Client: What is the target, and where does the antibody meet it?

Consultant: It is a DUF5615 domain-containing protein, possibly just one domain of it. The site spans a helical stretch and neighbouring strands, with hydrophobic side chains bordered by charged ones.

Client: The target sequence is: MKVKFLVDECTGKRLSNLLNVAGYDTIFVGDWKPSAPDDEVLDKANIEGRVLITDDKDFGELVFRLEKPSSGVILIRTSTTNSAIRMHLLETLLKSTNVYKKFIVLKDKVFKIRDA

The starting Fv is: VH: QVQLVQSGAEVKKPGSSVKVSCKASGGTSSDLDISWVRQAPGQGLEWMGRITEILDSENYAQKFQGRVTITADESTSTAYMELSSLRSEDTAVYYCASPDRSAGQRPDDFGIWGQGTMVTVSS VL: DIQMTQSPSSLSASVGDRVTITCRASQGISSYLAWYQQKPGKAPKLLIYDASTLDTGVPSRFSGSGSGTDFTFTISSLQPEDIATYYCQQGASLPVTFGGGTKVEIK

Modelled complex:
Amino acid sequence: MKVKFLVDECTGKRLSNLLNVAGYDTIFVGDWKPSAPDDEVLDKANIEGRVLITDDKDFGELVFRLEKPSSGVILIRTSTTNSAIRMHLLETLLKSTNVYKKFIVLKDKVFKIRDA
Amino acid sequence: QVQLVQSGAEVKKPGSSVKVSCKASGGTSSDLDISWVRQAPGQGLEWMGRITEILDSENYAQKFQGRVTITADESTSTAYMELSSLRSEDTAVYYCASPDRSAGQRPDDFGIWGQGTMVTVSS
Amino acid sequence: DIQMTQSPSSLSASVGDRVTITCRASQGISSYLAWYQQKPGKAPKLLIYDASTLDTGVPSRFSGSGSGTDFTFTISSLQPEDIATYYCQQGASLPVTFGGGTKVEIK
Repeated sequence: MKVKFLVDECTGKRLSNLLNVAGYDTIFVGDWKPSAPDDEVLDKANIEGRVLITDDKDFGELVFRLEKPSSGVILIRTSTTNSAIRMHLLETLLKSTNVYKKFIVLKDKVFKIRDA
Repeated sequence: QVQLVQSGAEVKKPGSSVKVSCKASGGTSSDLDISWVRQAPGQGLEWMGRITEILDSENYAQKFQGRVTITADESTSTAYMELSSLRSEDTAVYYCASPDRSAGQRPDDFGIWGQGTMVTVSS
Repeated sequence: DIQMTQSPSSLSASVGDRVTITCRASQGISSYLAWYQQKPGKAPKLLIYDASTLDTGVPSRFSGSGSGTDFTFTISSLQPEDIATYYCQQGASLPVTFGGGTKVEIK
């Protein structure tokens, strides 16, 4: 079963579209509920079992402290905002790692995983 | 069981700086998540800030912003807290603390504490 | 900053008594509240986190309850080894803040 995603509004619709084309059931916050409050985003991810993807540093730090959503988080900290490059890095991560219920920081050449 | 071991007591003059170390051992060698909490004699607990290595971030209480610097060395699993422009009211025991991740504690739940480092600031 | 108001500042009770300490947050903190025990000359020890979850190895006479702004810490039957100062602490937002402490003594 392929992992499902919720892509944060700031991270951008293009990445969400690339994930859907690649066969990952992905919802973009900007399509679902523009300007959704943080707690509603987290609830949506939890209820639907979606891994949250965000490139927002402040939101990433918040969800790290709160340990939400329980389905997992991928925090994108790449030097580029190019969605094709980010998608490639995400696919490389997904091939090597079960991202469910983890906190992951995705960087240009490496990723870091928070162990339980 | 993770343990936090701190550097020894220090006596400092006003206007100087102190750097206290906190070495993590006995657990995984993964990313450090260390807060610093101080306690003046007879007083309560005061959070100063923390370093979260997985996020490459430091957060400081406003009271200490500009005077405190928290760093870490992943290769030695050691965090450091440096407090500058010391005053007599900075006399306190300084603790490092972290969550016990094996117990499921959140980053702001301090299940693991160092033994404390007494810093005395006197002229 | 979220202010944590802890009450009472001190209390004295007999062995076997039920002891209750309260903690009020200046704004809602959900259940992101911890309770610590500190004995003289020692680091604080976490007893309870997430308002009501006992840390590993903590005796069952300790309990916590509450959510939002009002929280309660209870020792169901006070023991001589429970002489200590107890602190609440919120972890909902930065900076992390502690209550002023409650010194518990045996009569």

Consultant: Numbering runs sequentially along each chain. Binder residues are labelled VH or VL, and the rest are the target's. Every structure and binding effect we discuss is predicted by computation, not measured.

Client: The first trial combines VH T52K, L55G and S57T in CDR-H2. VH T52 touches F64, VH L55 lies against E61, F64 and F103, and VH S57 hydrogen-bonds to E61.

Consultant: It is far inferior by the score, and the model cannot place it reliably. Losing leucine's hydrophobic bulk may matter, but the substitutions cannot be separated.

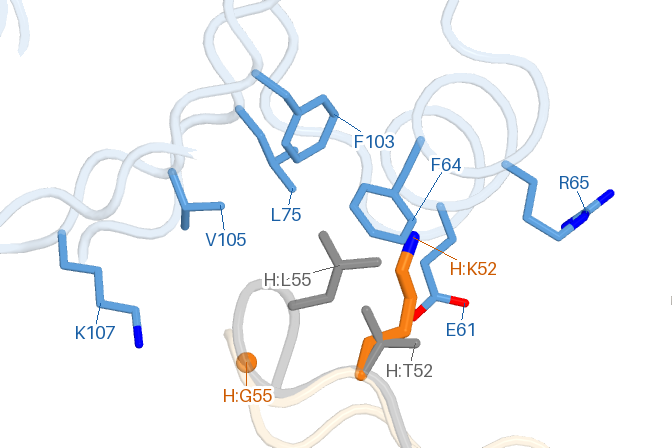
VH L55G and T52K are overlaid on the parent's pose near E61, F64 and F103, with old side chains gray, new ones orange and target residues blue. In every panel, a dashed line is a polar contact in that particular model; the text follows the consensus of the predictions, so the two can differ.

Client: What about VH D33E and S57L with VL L94F? The originals form a salt bridge with R114, hydrogen-bond to E61 and touch R65, respectively.

Consultant: By the model, binding is far less likely. VH E33 keeps the bridge and reaches F64, VL F94 meets E61 and R65, and VH L57 rests on K57 and E61. Replacing a hydrogen bond with a greasy group between charges could be costly.

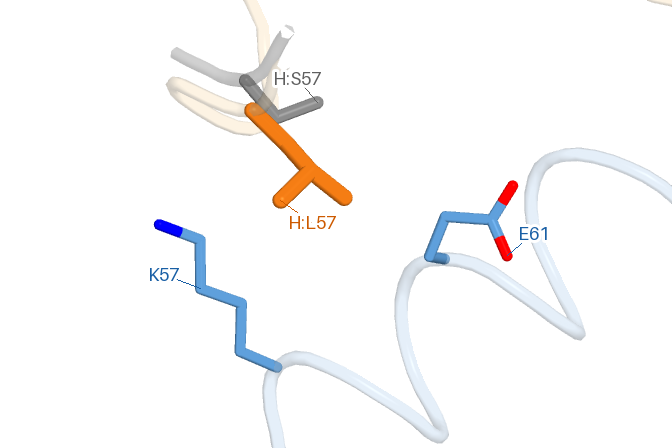
VH S57L is shown beside K57 and E61.

Client: Next come VH R50Y and D56Y with VL L94P. VH R50 and VL L94 both touch R65, while VH D56 pairs with K107.

Consultant: The score rates this far inferior, and no dependable pose emerges, so contacts cannot explain it.

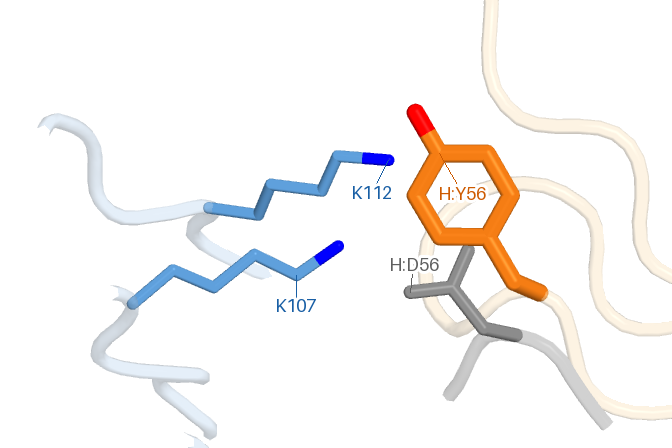
VH D56Y is overlaid on the parent's pose near K107 and K112.

Client: And VH D56P alone, replacing that partner of K107?

Consultant: It is much less likely to bind, by the model, and its placement is uncertain. Proline cannot form the salt bridge and may distort the loop.

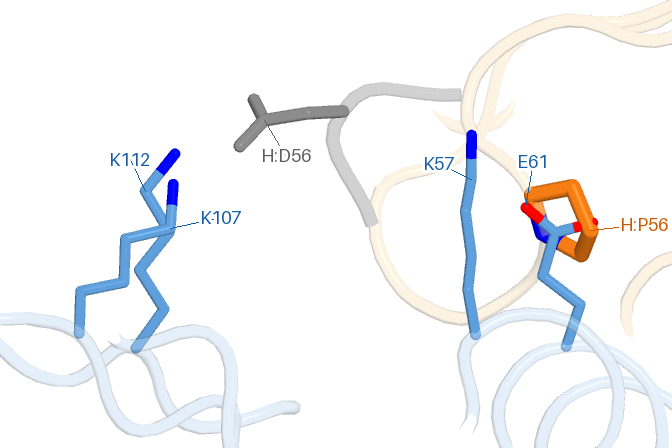
VH D56P is overlaid on the parent's pose near K107 and K112.

Client: How does VH D33E fare alone, at the CDR-H1 salt bridge to R114?

Consultant: It is superior by the score and becomes the parent. The longer acid keeps the bridge and touches F64, while VH D31 gains a bridge to K112. That added reach seems to outweigh losing the VH D108 bridge to R65, and suggests that its earlier companions caused the drop.

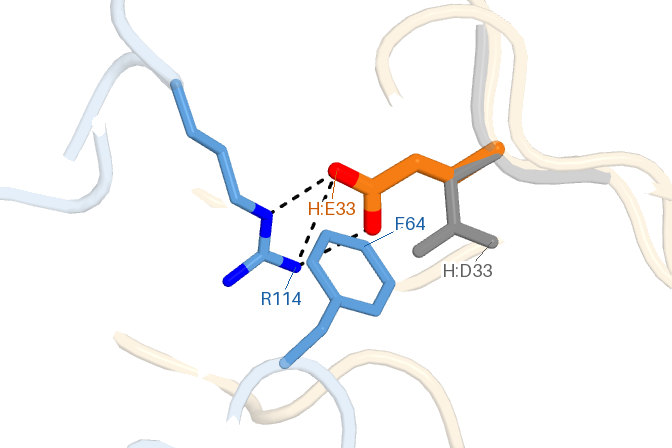
VH D33E is shown with F64 and R114.

Client: Now VH R101W, in CDR-H3. The arginine pairs with E67, hydrogen-bonds to the D115 backbone and lies against R114 despite their like charges.

Consultant: The model makes binding far less likely. Tryptophan keeps only the R114 contact, and VH E33 loses its bridge. Arginine's polar bonds apparently outweigh the repulsion.

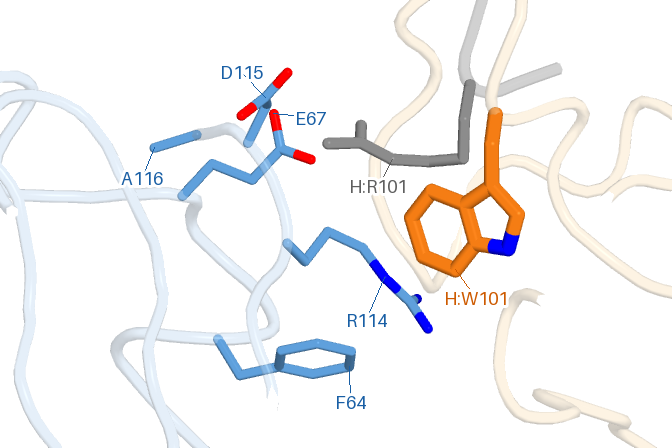
VH R101W is shown among E67, R114 and D115.

Client: Suppose we combine VH E33F, D56Y and P107Y. The acids pair with R114 and K107, VH E33 also touches F64, and the proline meets F64, R65, E67 and R114.

Consultant: This trial is far inferior by the score. Without a trustworthy pose, no single ring can be blamed.

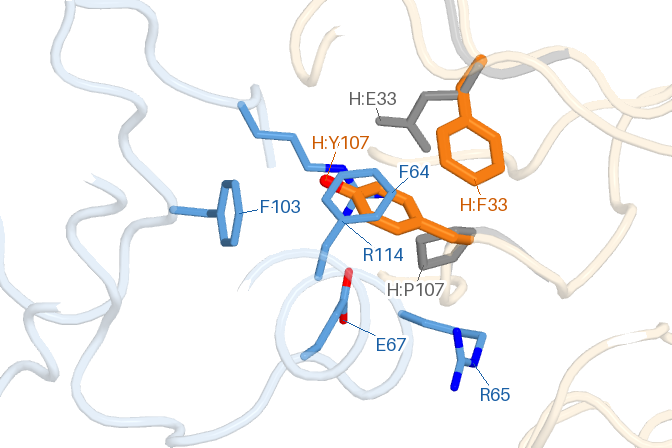
VH P107Y and E33F are overlaid on the parent's pose near F64, R65, E67 and R114.

Client: What of VH E33D, R101T and D108N? These positions hold F64 and R114, E67, R114 and D115, and R65, respectively.

Consultant: Binding is less likely, by the model. VH D33 still bridges to R114, but VH T101 only grazes it, and VH N108 hardly reaches R65. Lost reach and charge probably contribute together.

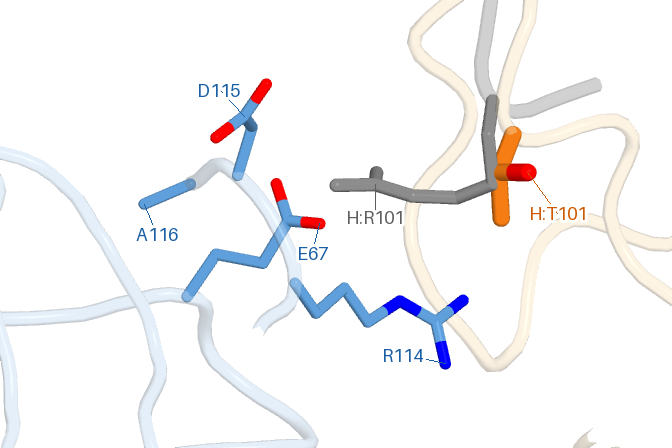
VH R101T is shown near E67, R114 and D115.

Client: Then VH R50T and I54L with VL G91L? VH R50 sits near the like-charged R65, VH I54 touches V105, K112 and R114, and VL G91 brushes R65.

Consultant: By the score, it is inferior. VH T50 makes no lasting contact, VH L54 adds F64, and VL L91 skims R65 and L66. The contacts offer no clear explanation.

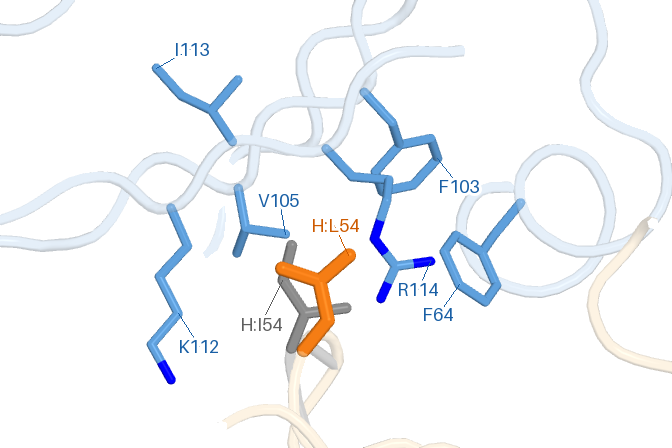
VH I54L is shown among F64, V105, K112 and R114.

Client: Consider VH R50K with VL Y32F and S93A. VH R50 and VL S93 are near R65, while VL Y32, in CDR-L1, touches L66 and hydrogen-bonds to K68.

Consultant: That is far less likely to bind, by the model. VH K50 has no stable contact, VL A93 remains marginal, and VL F32 keeps L66 but cannot bond to K68. The missing hydroxyl is one possible cause.

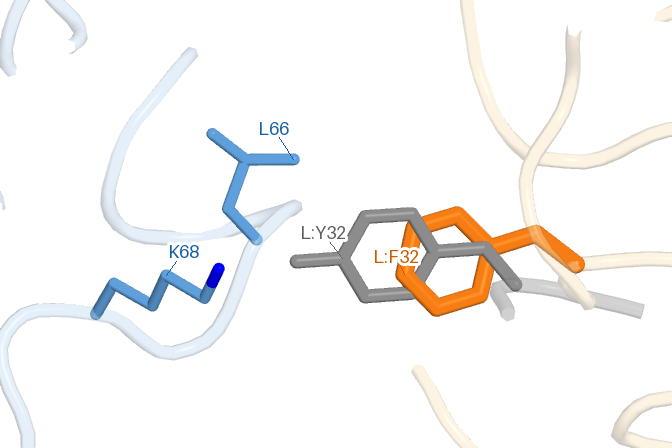
VL Y32F is shown with L66 and K68.

Client: What does VH D56Y do by itself, in place of the K107 salt bridge?

Consultant: It comes out far inferior by the score. Tyrosine lies against V105, K107 and K112 and makes a backbone hydrogen bond with R77, but VH I54 loses V105, and VH P107 loses E67 and R114. In this parent, the ring may unsettle other contacts.

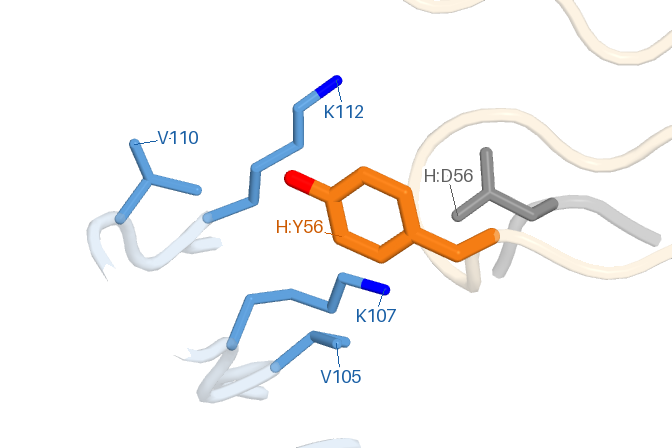
VH D56Y is shown near V105, K107 and K112.

Client: And VL Y32S, at the contact with L66 and K68?

Consultant: By the model, binding becomes much less likely. Serine holds neither residue, suggesting that a hydroxyl needs the ring's reach to be useful here.

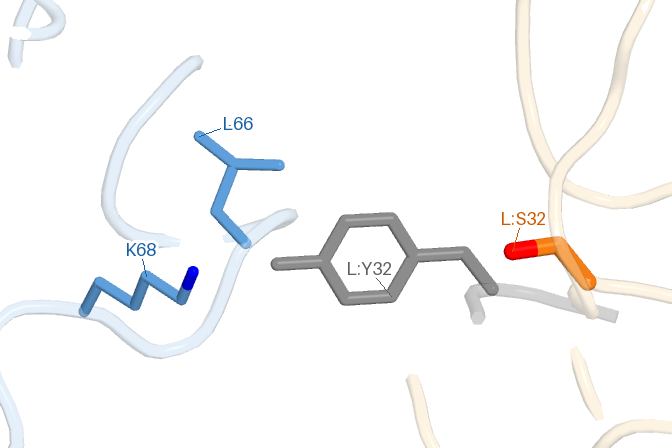
VL Y32S is shown with L66 and K68.

Client: Take VH I54F and P107Y with VL P95A. VH I54 touches V105, K112 and R114, VH P107 meets F64, R65, E67 and R114, and VL P95 has no regular contact.

Consultant: The combination is superior by the score and becomes the parent. VH F54 extends to F64, F103 and I113, while VH Y107 keeps the proline's neighbours and hydrogen-bonds to R114. VL A95 stays clear of the target. Fuller coverage of the hydrophobic patch plausibly helps, though no substitution is isolated.

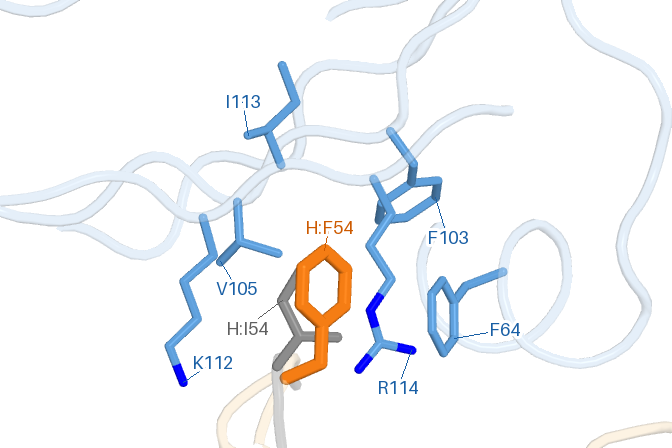
VH I54F is shown among F64, F103, V105, K112, I113 and R114.

Client: How about VH E33F, E53T and D56Y? VH E33 now lacks a persistent contact, VH E53 has a backbone hydrogen bond with K112, and VH D56 pairs with K107.

Consultant: This is more likely to bind, by the model, and is carried forward. VH F33 meets F64 and R114, VH T53 keeps the backbone bond, and VH Y56 contacts R77, V105, K107 and K112 as it did alone. The hydrogen bond to R114 passes from VH Y107 to VH S29. Since the tyrosine hurt earlier, its effect probably depends on its neighbours.

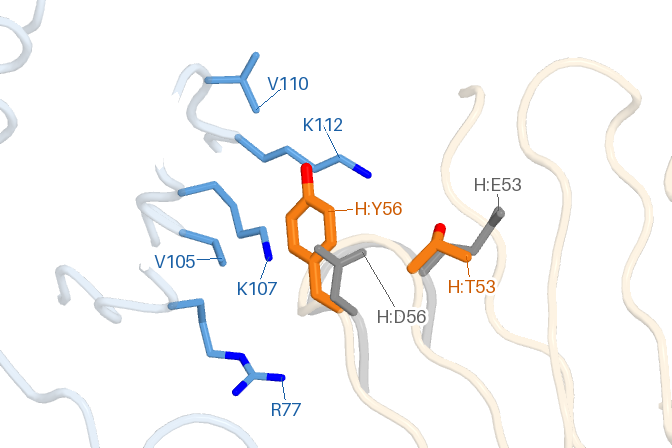
VH D56Y and E53T are shown near R77, V105, K107 and K112.

Client: Which design is best overall?

Consultant: That last one, far superior to the start by the score, with a confidently predicted interface. It carries VH D33F, E53T, I54F, D56Y and P107Y, plus VL P95A: VH: QVQLVQSGAEVKKPGSSVKVSCKASGGTSSDLFISWVRQAPGQGLEWMGRITTFLYSENYAQKFQGRVTITADESTSTAYMELSSLRSEDTAVYYCASPDRSAGQRYDDFGIWGQGTMVTVSS VL: DIQMTQSPSSLSASVGDRVTITCRASQGISSYLAWYQQKPGKAPKLLIYDASTLDTGVPSRFSGSGSGTDFTFTISSLQPEDIATYYCQQGASLAVTFGGGTKVEIK

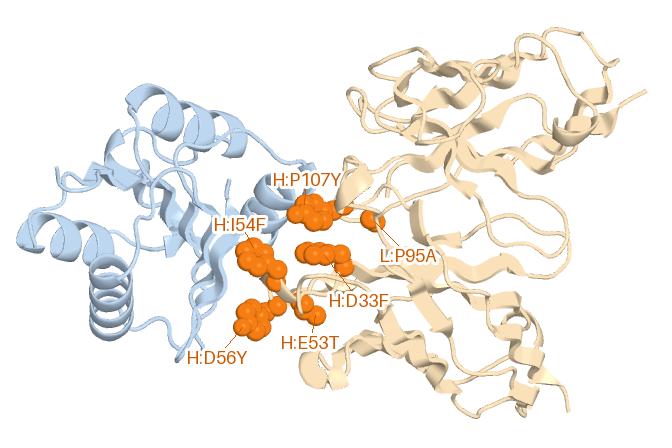
The final complex shows the target in pale blue, the binder in pale orange and side chains that differ from the start as orange spheres.

Client: So what does this target want from a binder?

Consultant: The predictions favor hydrophobic cover over F64, F103 and V105, supplied by aromatics at VH 33, 54, 56 and 107 together with VH L55. Those rings gain only in particular combinations. Around them, the favored design keeps polar partners: VH D31 for K112 and R114, VH S57 for K57 and E61, VH R101 for E67, and VH D108 for R65, with VL Y32 against L66.

The predictions argue against shrinking VL Y32, putting tryptophan at VH 101 or proline at VH 56, and introducing VH Y56 without accompanying changes. Replacing VH R50, L55, S57 or VL L94 also looks unfavorable, though that evidence comes only from combined substitutions.